Tuning a nanobody against a DUF2281 protein

The target is a DUF2281 domain-containing protein from the bacterium Desulfobulbus, and the sequence used here may be just one domain of it.

Target sequence: MTSTAKPATIINYDILEDLALFLEQYDQLTHEIQQAQVQLDSSPALDPGSPGYEKREEWRTWLHIQIQSKQKAREKLVTALRDQHIQIENLPE

Starting nanobody: QVQLVESGGALVQPGGSLRLSCAASGFLVFLHILSWYRQAPGKEREWVAAINRSTGAISYEDSVKGRFTISRDDARNTVYLQMNSLKPEDTAVYYCARKRRPTDPEPDYWGQGTQVTVSS

Predicted starting complex, target first:
Amino acid sequence: MTSTAKPATIINYDILEDLALFLEQYDQLTHEIQQAQVQLDSSPALDPGSPGYEKREEWRTWLHIQIQSKQKAREKLVTALRDQHIQIENLPE
Amino acid sequence: QVQLVESGGALVQPGGSLRLSCAASGFLVFLHILSWYRQAPGKEREWVAAINRSTGAISYEDSVKGRFTISRDDARNTVYLQMNSLKPEDTAVYYCARKRRPTDPEPDYWGQGTQVTVSS
Repeated sequence: MTSTAKPATIINYDILEDLALFLEQYDQLTHEIQQAQVQLDSSPALDPGSPGYEKREEWRTWLHIQIQSKQKAREKLVTALRDQHIQIENLPE
Repeated sequence: QVQLVESGGALVQPGGSLRLSCAASGFLVFLHILSWYRQAPGKEREWVAAINRSTGAISYEDSVKGRFTISRDDARNTVYLQMNSLKPEDTAVYYCARKRRPTDPEPDYWGQGTQVTVSS
């Protein structure tokens, strides 16, 4: 009649502040990506020749560039943590 | 334990160049705002340059634009200040400082400083 207790998980308090700042930055980029995607969804492509076609295509192109840029910045943030031997699982998309 | 250690200060002639380093420990520099400040004799400490969090956005005080370059090596957890075309008015103790957020009014940690002297 013996139970085996698992050892406690030890978390260094010094890293918690950096992780909070990481999540703050990650979440802000995620929010901006989501907002740009909403703008794309509400600005569907027009048929060529339609009034406003060129301006709509410029706007949609700009939004795609913004999304890609922010996705890359978010990947860099995760990669920089990984380079410091910190990996976070289950990060939201 | 948070530490910032500056190095690279020296005596140089006008027109010369120096590279300052700020080695950080106890935190990851790319998550924070890292800045260089300087304090000339008899003057208040003044901001020189900053590199902002994961975005890496860079800003400079007007009198150093085009002459100074801030950079960051995330793998070494270190921030640099490359100073070119040095003038006697650049003579100061240079400090590395950390802020968490752009909206924070003041840095929360400072290094000990490194002396830069520009003199003929």

The site is mostly helical. The target offers acidic side chains (E17, D18, E24), hydrophobic ones (I15, L21, F22, L77, A80, L81), the polar Q25 and Q84, and the basic K76. Numbering runs sequentially along each chain and follows no antibody scheme. All structures and outcomes here are computed predictions, and none has been verified by measurement.

At the start, the binder's CDR1 loop lays L28, F30, L31 and H32 against this surface. CDR2 reaches target E24 and Q25, while R100 and R101 in CDR3 form salt bridges with target E17 and E24.

The predicted effect of H32->Y/G56->D on binding, judged against the starting design, is an improvement. In CDR1, Y32 keeps the histidine's hydrogen bond to target D18 and its contact with L21, and also reaches E17. In CDR2, D56 forms a salt bridge with target K76, where glycine had no steady partner. Binder R98 now pairs with target E17 too, although binder D108 brings a like charge near it. Either substitution could account for the gain, and both are carried forward.

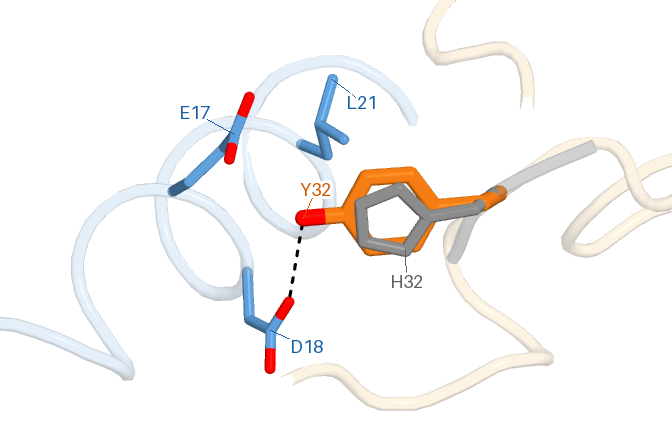
H32->Y beside target E17, D18 and L21, with the old side chain in gray, the new one in orange and target residues in blue. In every panel, a dashed line is a polar contact in that particular model; the text follows the consensus of the predictions, so the two can differ.

Mutant S54->W/R101->H has lower predicted affinity than the best design so far. In CDR2, S54 hydrogen-bonds to target Q25 and rests against L77, whereas tryptophan only grazes them. H101 touches target L21 and E24 but trades the salt bridge for a hydrogen bond. Either lost polar contact may contribute.

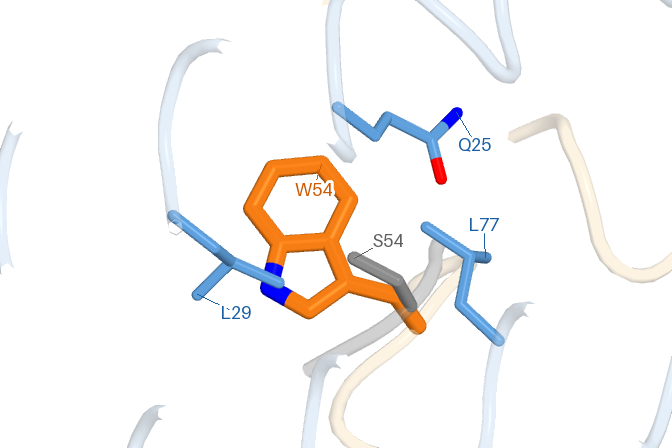
S54->W with target Q25, L29 and L77.

L31->F/R101->K likely disfavors complex formation. F31 keeps the contacts with target F22 and Q25 but leaves D18 for L77, A80 and L81, while its binder neighbor F30 moves from target L81 to K76. K101 still touches target E24, but without a salt bridge despite its positive charge. Neither substitution is kept.

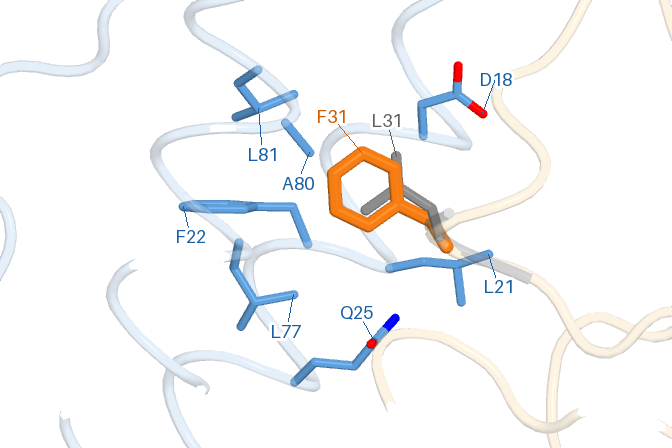
L31->F among target D18, F22, Q25, L77, A80 and L81.

The modelled affinity conferred by R98->S/R101->M trails that of the best design so far. These CDR3 substitutions remove salt bridges to target E17 and E24. Serine finds no steady partner, and methionine lies against target L21, E24 and Q25. The binder shifts, and its S54 loses the hydrogen bond to target Q25. Added hydrophobic contact apparently cannot make up for these losses.

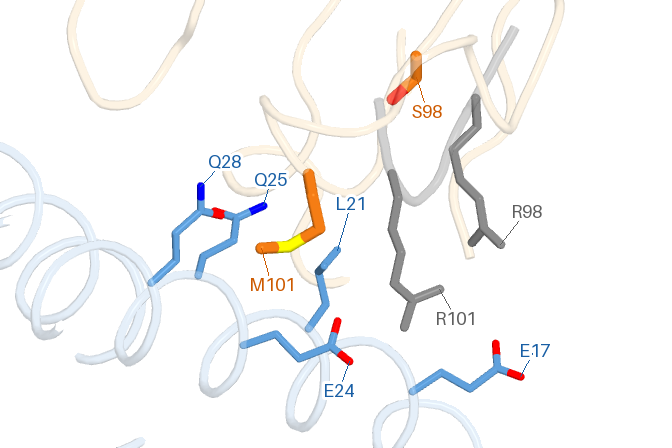
R98->S/R101->M with target E17, L21, E24 and Q25.

Binding after F27->M/Y32->F is predicted to be much weaker. The mutant cannot be placed reliably on the target, so its contacts are unknown. Beforehand, F27 in CDR1 only brushes target D18, while Y32 hydrogen-bonds to it. Losing the tyrosine hydroxyl is a plausible cause, but the change at position 27 may matter too.

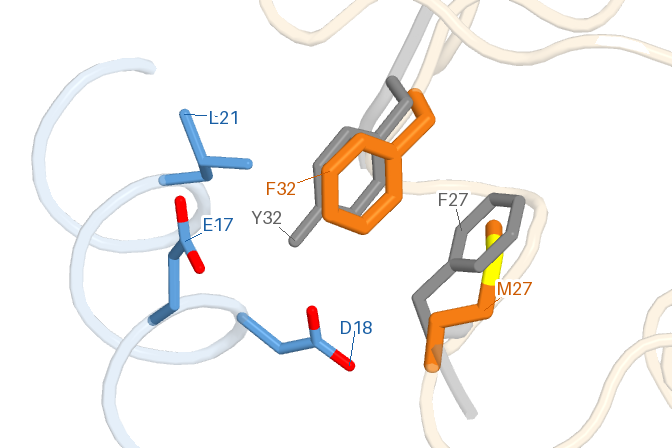
F27->M/Y32->F with target E17, D18 and L21.

The computed effect of K99->S/P105->T on binding is an improvement. Neither CDR3 position contacts the target steadily, before or after. Elsewhere, binder R53 loses its salt bridge to target E24, and binder S54 parts from target L77. The contacts do not explain the gain. Both substitutions join the best design so far.

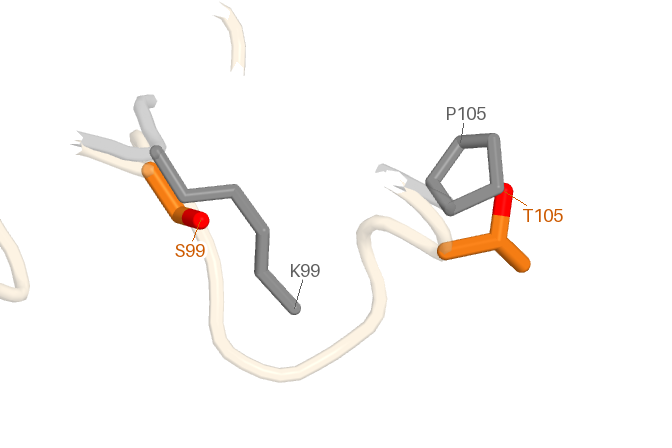
K99->S/P105->T, with no target residue near enough to show.

For mutant R100->E/R101->T, predicted affinity is far lower than for the best design so far, and no dependable bound arrangement emerges. The two arginines normally pair with target E17 and E24. Removing both positive charges and adding a negative one probably turns attraction to this acidic surface into repulsion.

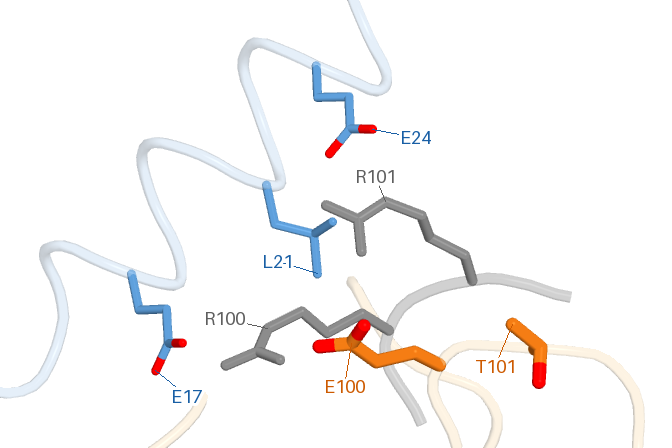
R100->E/R101->T with target E17, L21 and E24.

L31->F on its own is predicted to strongly disfavor complex formation. The ring again gives up target D18 and reaches L77 and L81, and binder F30 again swaps target L81 for K76. With the substitution isolated, a reasonable inference is that a larger residue at 31 competes with F30 for the same hydrophobic patch. Leucine stays.

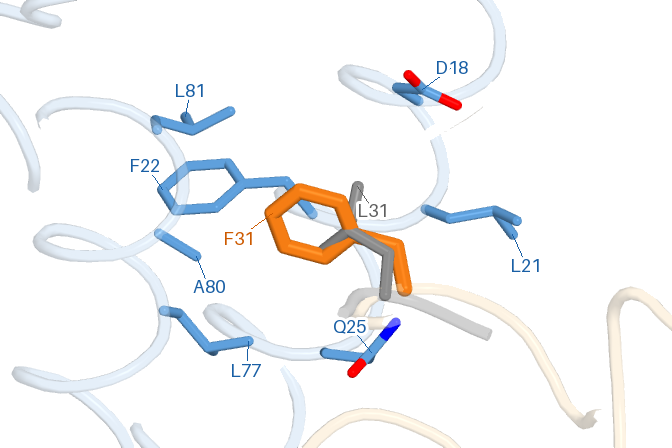
L31->F with target D18, F22, Q25, L77 and L81.

The predicted affinity conferred by R53->M exceeds that of the best design so far. By now this CDR2 arginine has no steady target contact, and methionine makes none either, so the contacts offer no explanation. M53 is carried forward.

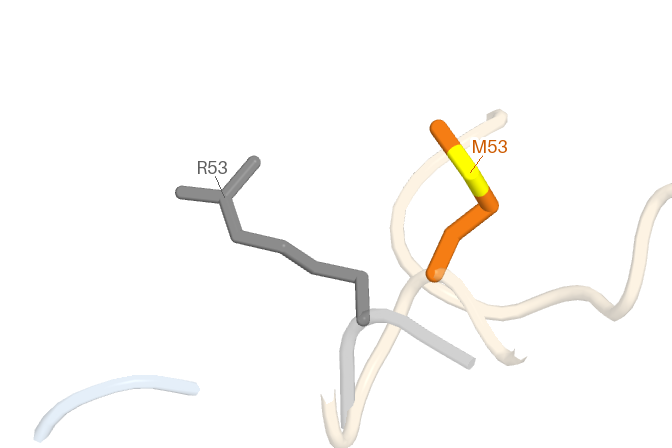
R53->M, with no target residue close enough to draw.

Binding after L34->M is expected to be about the same. Neither side chain at this CDR1 position engages the target steadily, which fits a neutral exchange of similar hydrophobic residues. The best design so far keeps L34.

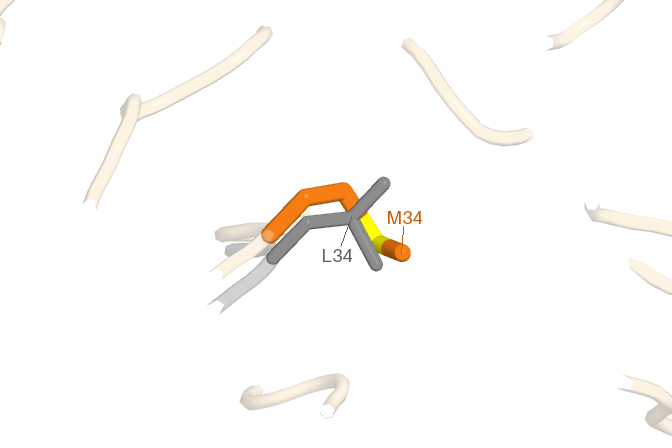
L34->M, with no target residue within drawing range.

The predicted effect of F30->Y/R100->Y on binding is a large reduction, leaving the binder's placement uncertain. F30 normally sits against target A80 and L81, nonpolar partners that may suit an added hydroxyl poorly. R100 lies on target L21 and pairs with E17, a salt bridge tyrosine cannot make. The two costs cannot be separated here.

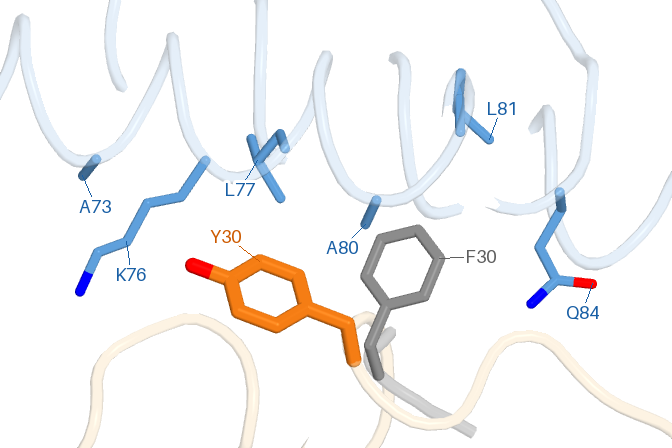
F30->Y with target K76, L77, A80, L81 and Q84.

Mutant F27->Y has far lower computed affinity than the best design so far. Where phenylalanine only skims target D18, tyrosine settles against D14 and I15. Binder L28 gains contact with target L81 but loses its backbone hydrogen bond to D18, and binder R98 loses its salt bridge to target E17. The new packing seems to come at the expense of more useful polar contacts.

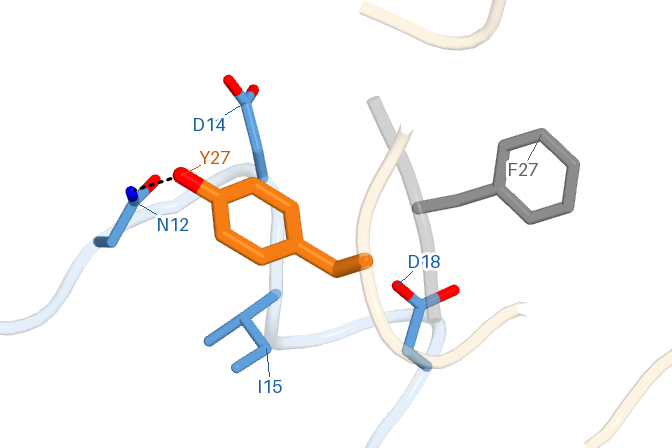
F27->Y with target N12, D14, I15 and D18.

Y32->P/R100->Y is expected to heavily disfavor complex formation, and it yields no trustworthy complex. It removes the side chains that bond to target D18 and E17, both of which also cover L21. Proline may additionally distort the CDR1 backbone.

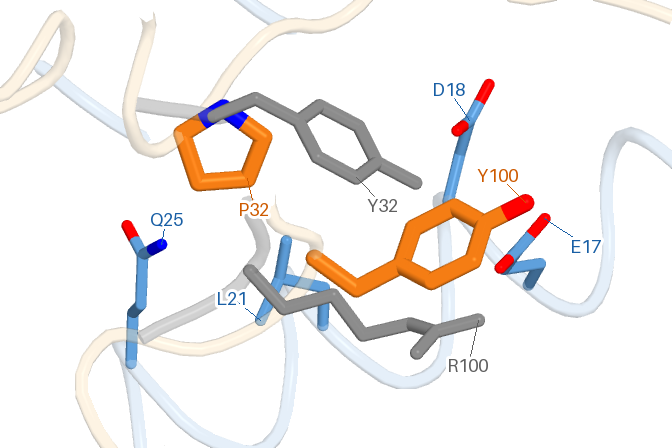
Y32->P/R100->Y laid onto the earlier design's pose, with target E17, D18, L21 and Q25.

The modelled affinity conferred by Y32->K/R100->K falls far behind that of the best design so far. The charges look suitable, as K32 pairs with target D18 and K100 with E17. However, binder positions 31 and 100 lose their packing on target L21, although K32 and R101 touch it, and binder R98 loses its bridge to target E17. Side-chain shape appears to matter here as well as charge.

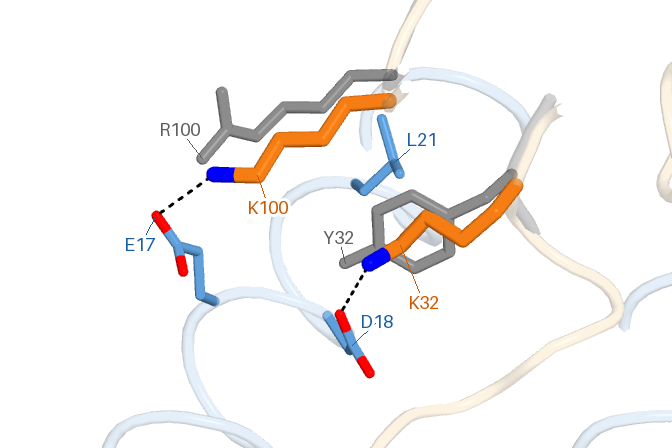
Y32->K/R100->K with target E17, D18 and L21.

Binding after L28->Y/F30->Y is predicted to be much weaker, with no reliable placement on the target. L28 normally nestles among target I15, D18 and Q84, and F30 rests on A80 and L81. Tyrosine may be too bulky or too polar in either spot.

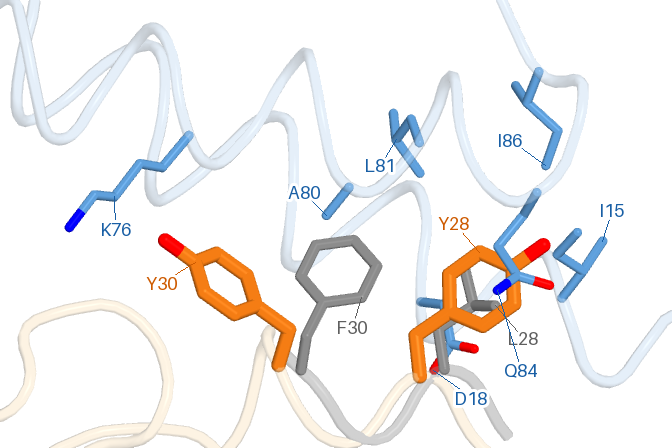
L28->Y/F30->Y with target I15, D18, A80, L81 and Q84.

The computed effect of F30->L/L31->A on binding is a large reduction, and the bound geometry is again unresolved. Both side chains shrink, which probably leaves too little to cover target A80 and L81 from position 30, or L21 and F22 from position 31.

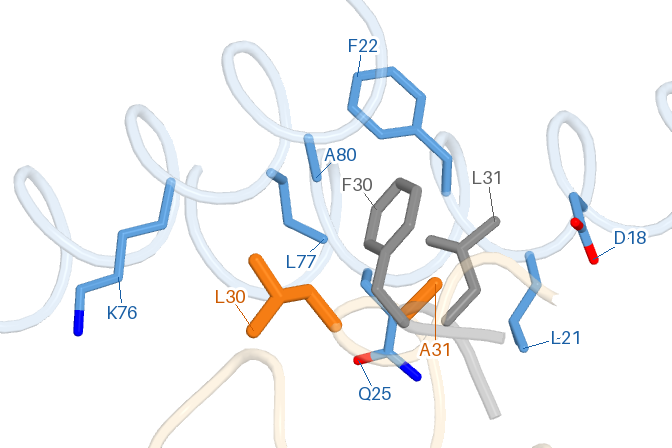
F30->L/L31->A with target D18, L21, F22, L77 and A80.

The best design overall carries H32->Y/R53->M/G56->D/K99->S/P105->T. It is predicted to bind far better than the starting nanobody, with moderate confidence in the modelled interface.

Final nanobody: QVQLVESGGALVQPGGSLRLSCAASGFLVFLYILSWYRQAPGKEREWVAAINMSTDAISYEDSVKGRFTISRDDARNTVYLQMNSLKPEDTAVYYCARSRRPTDTEPDYWGQGTQVTVSS

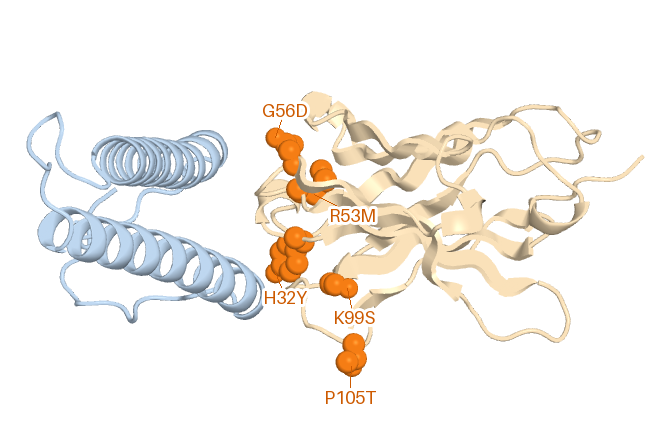
The whole final complex, with the target in pale blue, the binder in pale orange and side chains that differ from the start as orange spheres.

Against this target, the predictions favor a closely fitted, hydrophobic CDR1. That means L28 against target I15, D18 and Q84, F30 on A80 and L81, and L31 on L21 and F22, with backbone hydrogen bonds to target D18 and Q25. At binder position 32 they favor a ring that can lie on target L21 and hydrogen-bond to D18, as tyrosine does.

Around that core, they favor binder arginines at 98 and 100 for target E17 and at 101 for E24, a small polar S54 for target Q25, and an acidic D56 opposite target K76. Most of these preferences come from paired substitutions, so their individual weights are uncertain. Binder M53 and the S99/T105 pair are also favored, though they make no steady contact.

The predictions argue against phenylalanine at binder position 31, tyrosine at 27, shrinking F30 and L31 together, and replacing the CDR3 arginines. Even the mutants that keep the positive charge with lysine fare worse, so a good design here probably needs to match the target's charges without disturbing the CDR1 fit.